The target is a bacterial four helix bundle protein.

Target sequence: MNLMANYKNLIAWQKAHKLALLIYKLTESFPRHEQFALTTQLRRAVLSIPTNIVEGYNRKSKKEFVHFIDIALGSVAEVEYLLEFSVDLGYINEADIKESKMLIVEVGKLLWSIQKSQLQP

Starting nanobody, numbered sequentially along the chain: QVQLVESGGGLVQAGDSLRLSCAASGRTFNALEMGWFRQAPGKERERVASILVIADLTDYADSVKGRFTISRDNAKRTLYLQMNTLKPEDTAVYYCAARFVGEAAYWGQGTQVTVSS

Here is the predicted structure of the unmutated complex.
């Protein structure tokens, strides 16, 4: 039986993966003229979150691990902004993004708790 | 470059409130995380409160929970620490800190808070 070391056991990854799936589905309703603009940007940003969790998990050094989690946190911020921008453009409404917004906050909190030693005396 | 300047310290009585400010210049206010630390005489510097700039998530040391509040004002490029119900044990130099992706933290010079009984 495989012992631990599987990133799929990380709650932060599981929530980030779920968020990515929700964003891919949500952006199916975006106008076709956004296919290579906002749709692509939002999908790339959200996929970056679980991808960087996986990348960081496979690193041997704490410094490299923290680096990848930092990138993931930056992508959480980008997704949050692009979702709000999509609502402002009228492509989706507040009700459509409710679950995604909850996951954004939850993922941000989990990632921050994983790396929290970084702002230390 | 990044500069952090604390202000608002002073001498107060136990039970009083005090609001610390940290003015940020350069790119400091778009940091990944910011926080307040304190160092009492003869003690090591300790975390008081932190904020993850993304989504304004906060965390507090147990000794200050319910009494202190960290917050940000983007328009003024300022980080705040509202300190209520101050105790003599809160006497320390208070430091503002900010951290960017892949970098060591930047620190202010500190502001003295003295709480007399």
């Amino acid at each position: 039986m495989n012992l631990m070391a599987n990133y799929k056991n990380l709650i932060a990854w599981q929530k980030a993966h779920k968020l990515a799936l929700l964003i891919y589905k949500l952006t199916e309703s975006f106008p076709r003229h956004e296919q290579f603009a906002l749709t692509t940007q939002l999908r790339r940003a959200v996929l970056s979150i679980p991808t960087n969790i996986v990348e960081g998990y496979n690193r041997k050094s704490k410094k490299e691990f923290v680096h990848f989690i930092d990138i993931a946190l930056g992508s959480v911020a980008e997704v949050e902004y692009l979702l709000e921008f999509s609502v402002d453009l009228g492509y989706i409404n507040e009700a459509d993004i409710k679950e995604s917004k909850m996951l954004i906050v939850e993922v941000g909190k989990l990632l921050w708790s994983i790396q929290k030693s970084q702002l230390q005396p | 470059q990044v500069q952090l300047v604390e202000s608002g310290g002073g001498l107060v009585q136990a039970g009083d409130s005090l609001r610390l400010s940290c003015a940020a210049s350069g790119r400091t206010f778009n940091a990944l995380e910011m926080g307040w630390f304190r160092q009492a005489p003869g003690k090591e510097r300790e975390r008081v409160a932190s904020i993850l700039v993304i989504a304004d998530l906060t965390d507090y040391a147990d000794s200050v929970k319910g009494r202190f509040t960290i917050s940000r004002d983007n328009a003024k490029r300022t980080l705040y620490l509202q300190m209520n119900t101050l105790k003599p044990e809160d006497t320390a130099v208070y430091y503002c800190a900010a951290r960017f992706v892949g970098e060591a933290a930047y620190w202010g010079q500190g502001t003295q808070v003295t709480v007399s009984s």

All structures and mutation effects here were inferred from computer predictions rather than measured.

## Design 1: positions 33 and 55

Following Glu33 to Ser in CDR1 and Ala55 to Arg in CDR2, the binder was predicted to bind far less tightly. Glu33 had hydrogen-bonded to the target's Trp112, probably beyond serine's reach, and arginine added bulk near the target's Glu80. No reliable pose emerged, so either could have been responsible.

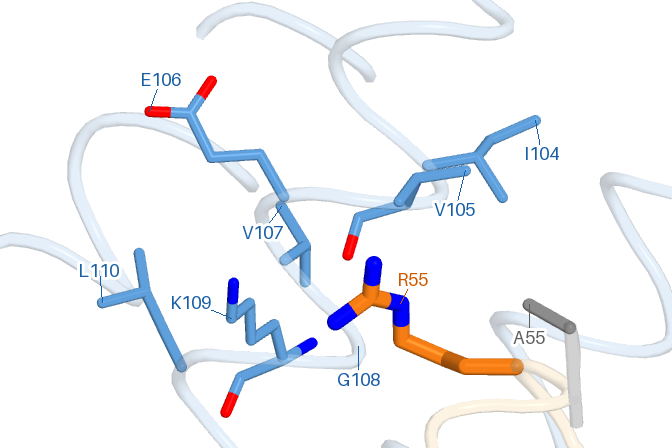
Ala55 to Arg overlaid on the earlier pose, with the old side chain gray, the new one orange, and target residues including Val105 and Lys109 blue. Only one of the repeated predictions is pictured each time, with dashes for its possible hydrogen bonds; the text goes by what most predictions agree on, which may be fewer bonds.

## Design 2: positions 32 and 52

With Leu32 to Tyr and Leu52 to Ile, the modelled complex held together far less tightly than the baseline, still our starting sequence. Both leucines had rested against the target's Leu73, with Leu52 also meeting its Trp112. The variant could not be placed confidently; perhaps a ring or an earlier branch spoiled that fit.

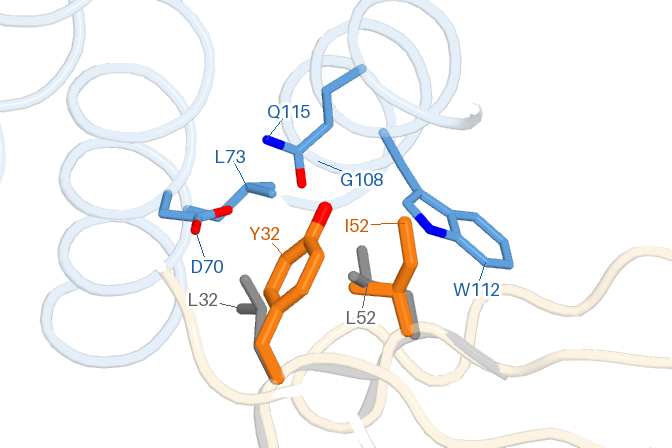
Leu32 to Tyr and Leu52 to Ile on the earlier pose, near target Asp70, Leu73 and Trp112.

## Design 3: positions 54 and 58

Where Ile54 to Phe and Thr58 to Ser were made in CDR2, predicted affinity climbed sharply. Ile54 had leaned on the target's Ala77, whereas phenylalanine also covered its Leu73, Val76, Ile104 and Gly108. Ser58, like threonine, only grazed the target.

Burying that nonpolar patch plausibly helped, but the pose also shifted and binder Asp59 gained a salt bridge to target Lys116, so the cause was not isolated. Both mutations entered the baseline.

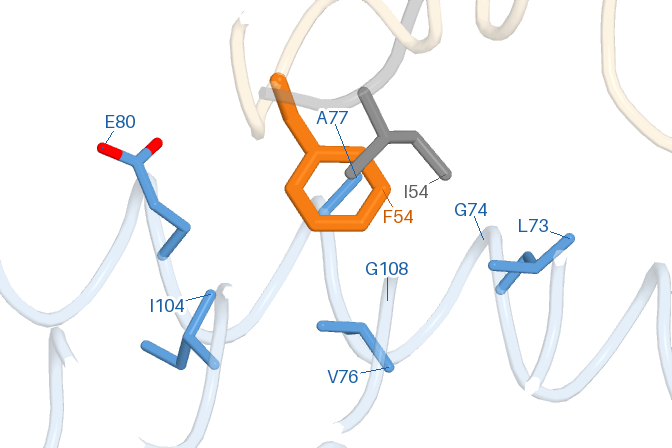
Ile54 to Phe among target Leu73, Val76, Ala77, Ile104 and Gly108.

## Design 4: positions 53 and 54

Now, when it came to Val53 to Ser and Phe54 to Ile, predicted binding got better. The restored isoleucine kept most of the patch, Ser53 brushed the target's Ala77 and Glu80, and binder Glu33 gained a hydrogen bond to target Ser117.

This became the baseline. Notice that it differed from the start only by Ser53 and Ser58, so with those serines present, the improvement needed no aromatic ring.

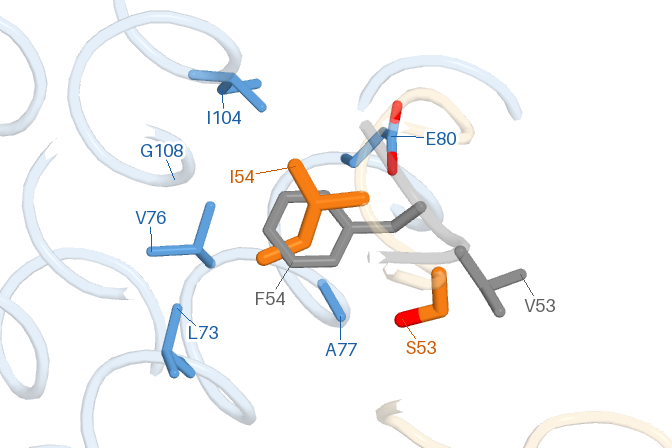
Phe54 to Ile and Val53 to Ser, with target Leu73, Val76, Ala77 and Glu80.

## Design 5: positions 55 and 105

For the Ala55 to Gly and Ala105 to Ile variant, computed affinity fell far below the baseline. Ala55's backbone had hydrogen-bonded to the target's Glu80, while Ala105 in CDR3 had skimmed target Leu119 and Gln120. Glycine may have loosened CDR2, or isoleucine caused crowding, but there was no dependable structure to check.

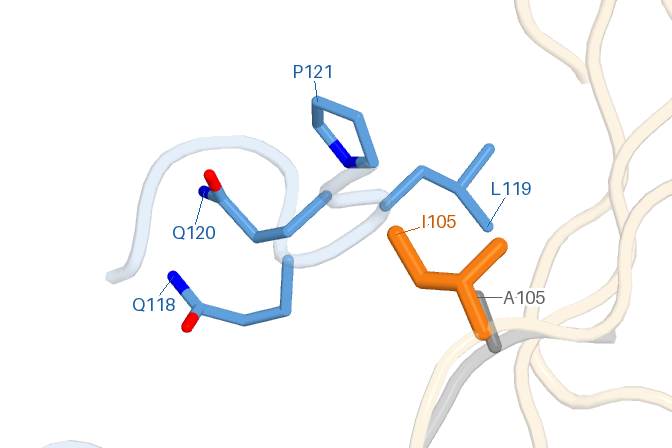
Ala105 to Ile on the earlier pose, beside target Leu119 and Gln120.

## Design 6: positions 52 and 54

Following Leu52 to Phe and Ile54 to Val, the binder was expected to bind far less tightly. The shorter valine lost the target's Leu73 and Gly108. Phenylalanine reached target Leu73 and Trp112, but binder Glu33 and Ser50 lost their hold on that tryptophan, suggesting that the ring disturbed its neighbours.

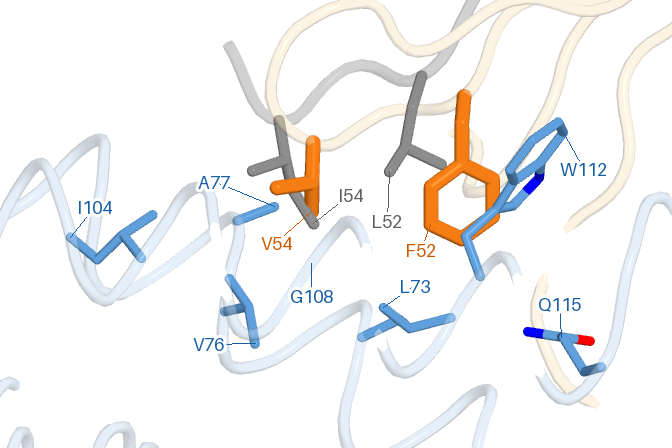
Ile54 to Val and Leu52 to Phe, with target Leu73, Gly108 and Trp112.

## Design 7: positions 53 and 55

The complex carrying Ser53 to Val and Ala55 to Gly was predicted to be much weaker than the baseline, and its arrangement was uncertain. Valine replaced a polar group near the target's Glu80. Glycine could still offer that glutamate a backbone hydrogen bond, but its flexibility may have made the geometry costlier to hold.

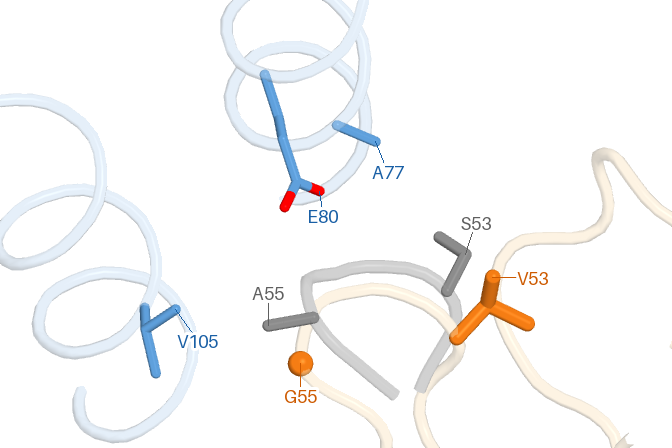
Ala55 to Gly and Ser53 to Val, near target Ala77 and Glu80.

## Design 8: positions 55 and 57

Where Ala55 to Tyr and Leu57 to Tyr were made, modelled affinity dropped steeply. Ala55 had bonded to the target's Glu80, and Leu57 had lain against target Gly108, Lys109 and Trp112. No convincing pose remained, possibly because two large rings could not fit so close to the helices.

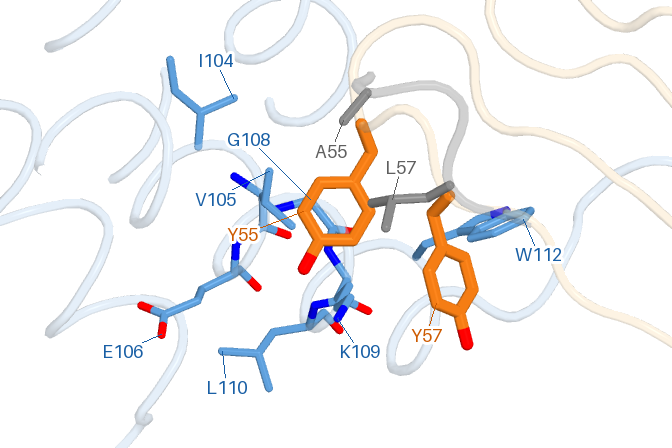
Ala55 to Tyr and Leu57 to Tyr on the earlier pose, facing target Val105, Lys109 and Trp112.

## Design 9: positions 59 and 105

When it came to Asp59 to Glu and Ala105 to Asn, predicted binding got much worse. Yet Glu59 still met the target's Trp112, and Asn105 gained a hydrogen bond to the backbone of target Gln120. Binder Ala97 lost touch with target Leu119, but these contacts hardly explain so large a drop.

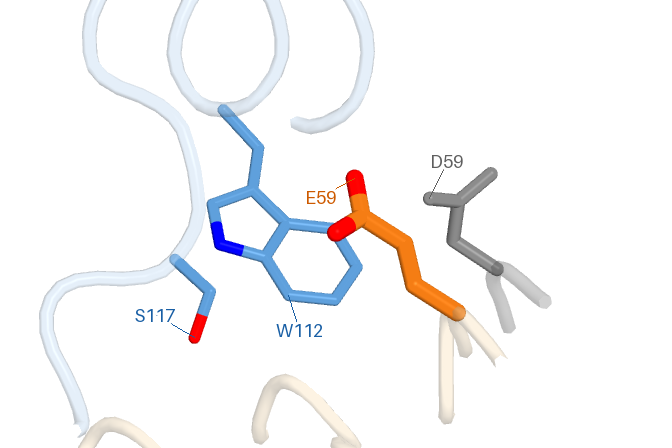
Asp59 to Glu beside target Trp112 and Ser117.

## Design 10: positions 35 and 99

For the Gly35 to Leu and Arg99 to Asn variant, expected affinity fell far below the baseline, with no trustworthy pose. Arg99 in CDR3 had formed a salt bridge with the target's Asp70, which neutral asparagine cannot do. Leucine may also have crowded target Leu119, which Gly35 had just brushed.

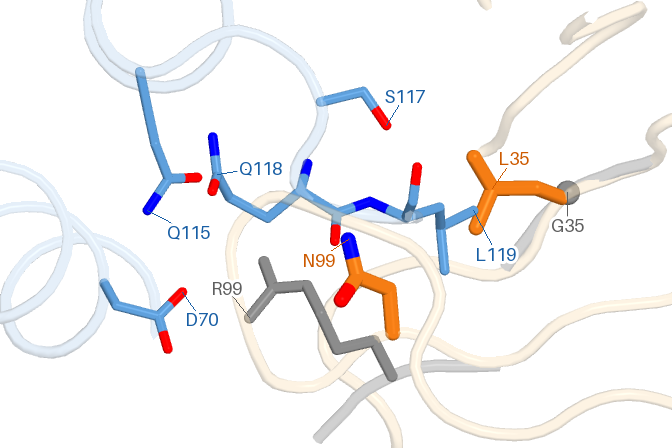
Arg99 to Asn and Gly35 to Leu on the earlier pose, with target Asp70, Gln118 and Leu119.

## Design 11: positions 33 and 58

Following Glu33 to Lys and Ser58 to Asn, the binder was predicted to hold the target far less tightly. Glu33 had hydrogen-bonded to the target's Trp112, Ser117 and Gln118 backbone, while Ser58 was peripheral. Reversing the charge within that network seems the likelier cause, though the variant found no clear placement.

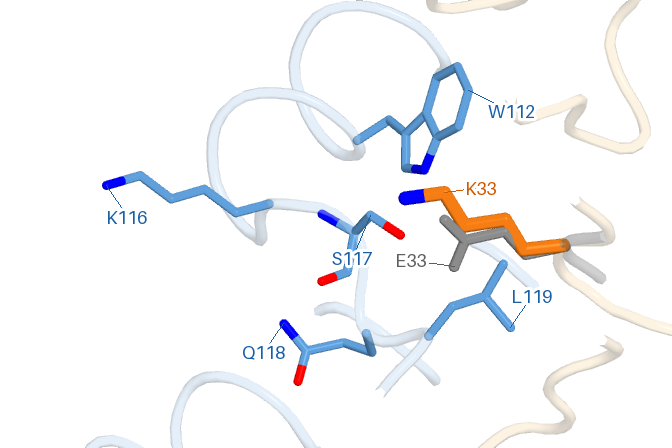
Glu33 to Lys on the earlier pose, among target Trp112, Ser117 and Gln118.

## Design 12: positions 32 and 51

With Leu32 to Lys and Ile51 to Leu, the computed complex was far weaker than the baseline. Position 51 stayed marginal, while Lys32 traded packing against the target's Leu73 for a salt bridge with its Asp70. Meanwhile, binder Val101 and Gly102 lost their contacts with that aspartate, so the new ion pair may have displaced more useful interactions.

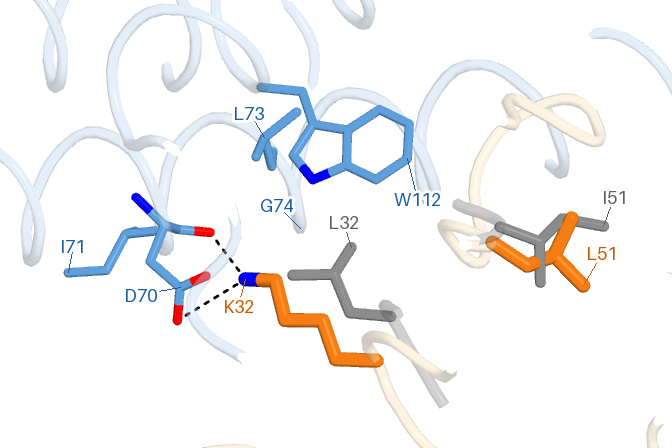
Leu32 to Lys and Ile51 to Leu, with target Asp70, Leu73 and Trp112.

## Design 13: positions 31 and 102

Where Ala31 to Ile and Gly102 to Leu were made, predicted affinity climbed. Leu102 in CDR3 kept glycine's backbone hydrogen bond to the target's Asp70 and added packing against its His67, Asp70 and Ile71. Position 31 made no consistent contact either way, so leucine's extra coverage of the helix is the likelier explanation, though it was not tested alone. Both mutations joined the baseline.

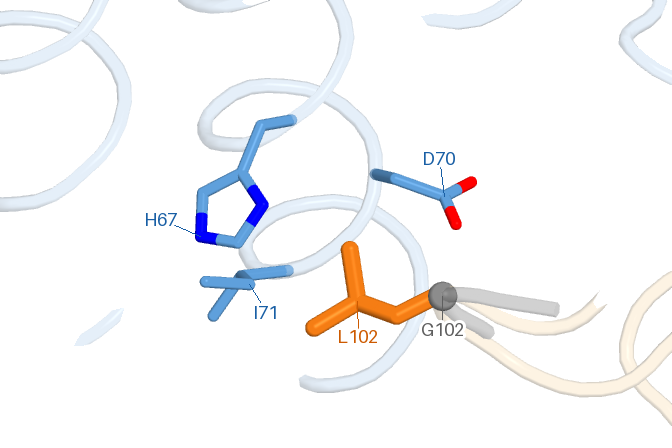
Gly102 to Leu with target His67, Asp70 and Ile71.

## Design 14: positions 54 and 101

Now, with Ile54 to Leu and Val101 to Ala, modelled binding got worse. Ala101 still touched the target's Asp70, but Leu54 exchanged target Leu73 and Ala77 for Val105, and binder Ala55 lost its bond to target Glu80. Leucine and isoleucine are the same size, so branching may have mattered here.

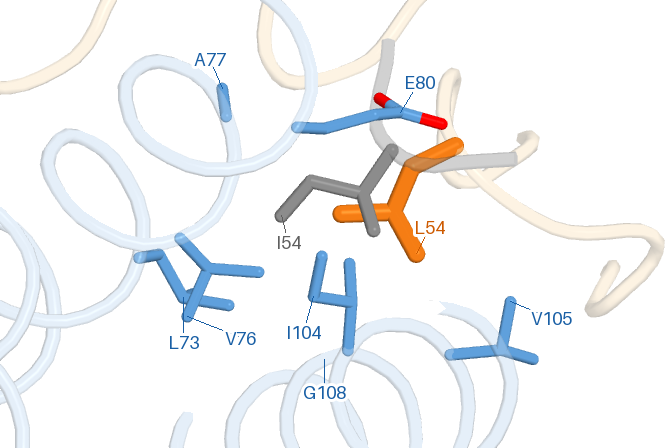
Ile54 to Leu among target Leu73, Val76, Ala77 and Val105.

## Design 15: positions 54 and 101

For the Ile54 to Ala and Val101 to Tyr variant, predicted affinity fell far below the baseline, and the pose was unresolved. Alanine was probably too small for the nonpolar patch that isoleucine had covered, and tyrosine may have been too large for valine's place against the target's Asp70.

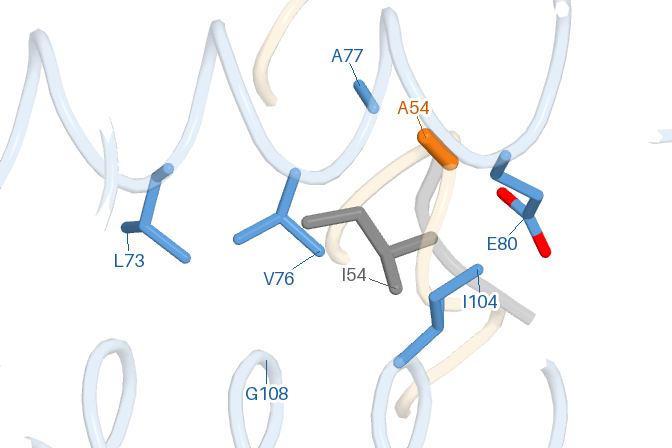
Ile54 to Ala on the earlier pose, facing target Leu73, Val76, Ala77 and Gly108.

## Design 16: positions 32 and 52

Following Leu32 to Val and Leu52 to Ile, the binder was expected to bind far less tightly. The leucines had contacted the target's Leu73 and Trp112, respectively. Both replacements stayed hydrophobic but branched nearer the backbone, suggesting that shape mattered, although no reliable pose showed how.

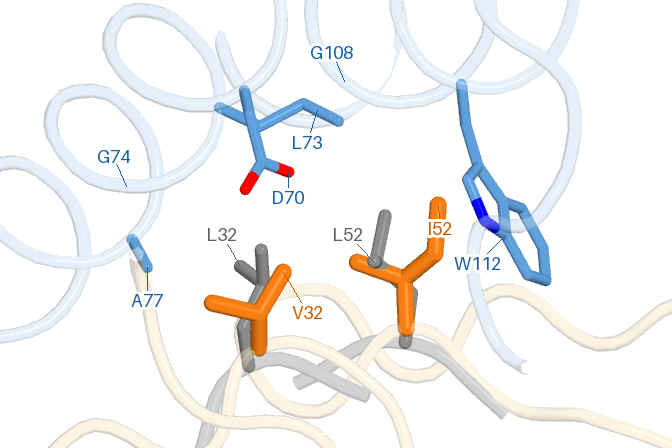
Leu32 to Val and Leu52 to Ile on the earlier pose, near target Leu73 and Trp112.

## Design 17: positions 99 and 101

The complex carrying Arg99 to His and Val101 to Tyr was computed to be much weaker than the baseline, with no settled arrangement. Both original residues had engaged the target's Asp70. Histidine, shorter and mostly neutral, probably could not keep the salt bridge, and tyrosine may again have been too bulky.

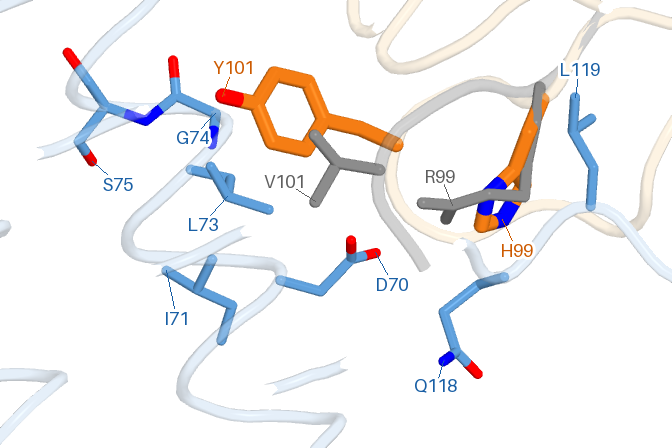
Arg99 to His and Val101 to Tyr on the earlier pose, around target Asp70 and Gln118.

## What this target wants

The best was design 13, predicted to bind far more tightly than the start. It carried Ala31 to Ile, Val53 to Ser, Thr58 to Ser and Gly102 to Leu.

Final sequence: QVQLVESGGGLVQAGDSLRLSCAASGRTFNILEMGWFRQAPGKERERVASILSIADLSDYADSVKGRFTISRDNAKRTLYLQMNTLKPEDTAVYYCAARFVLEAAYWGQGTQVTVSS

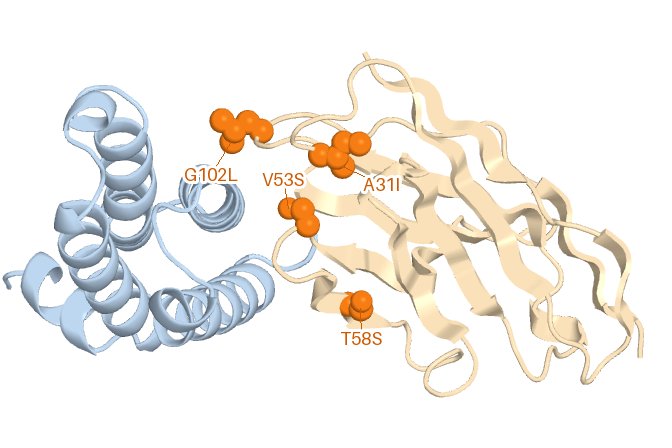
The final complex, with the target pale blue, the binder pale orange and the side chains that differ from the start as orange spheres.

So, along the target's helices, the predictions favor nonpolar side chains of a particular shape. The binder's Ile54 covered target Leu73, Val76, Ala77 and Gly108, a patch that also accommodated phenylalanine. Binder Leu32 met target Leu73, and binder Leu52 and Leu57 met target Trp112. Nearby, the favored binder residues were small: serines at 53 and 58, and alanine at 55, its backbone bonded to target Glu80.

The predictions also favor two polar anchors on the binder: Glu33, hydrogen-bonded to target Trp112 and Ser117, and Arg99, paired with target Asp70. The binder's Val101 and Leu102 packed around that aspartate, while its framework residues Phe37, Arg45 and Trp107, never varied, held the target's tail from Leu119 to Pro121.

Because mutations came in pairs, individual blame remains tentative. Still, the predictions argue against removing either anchor's charge, reshaping the leucines at 32 and 52, shrinking position 54, putting glycine or bulk at 55, or placing tyrosine at 101. They favor adding packing while leaving the existing anchors in place.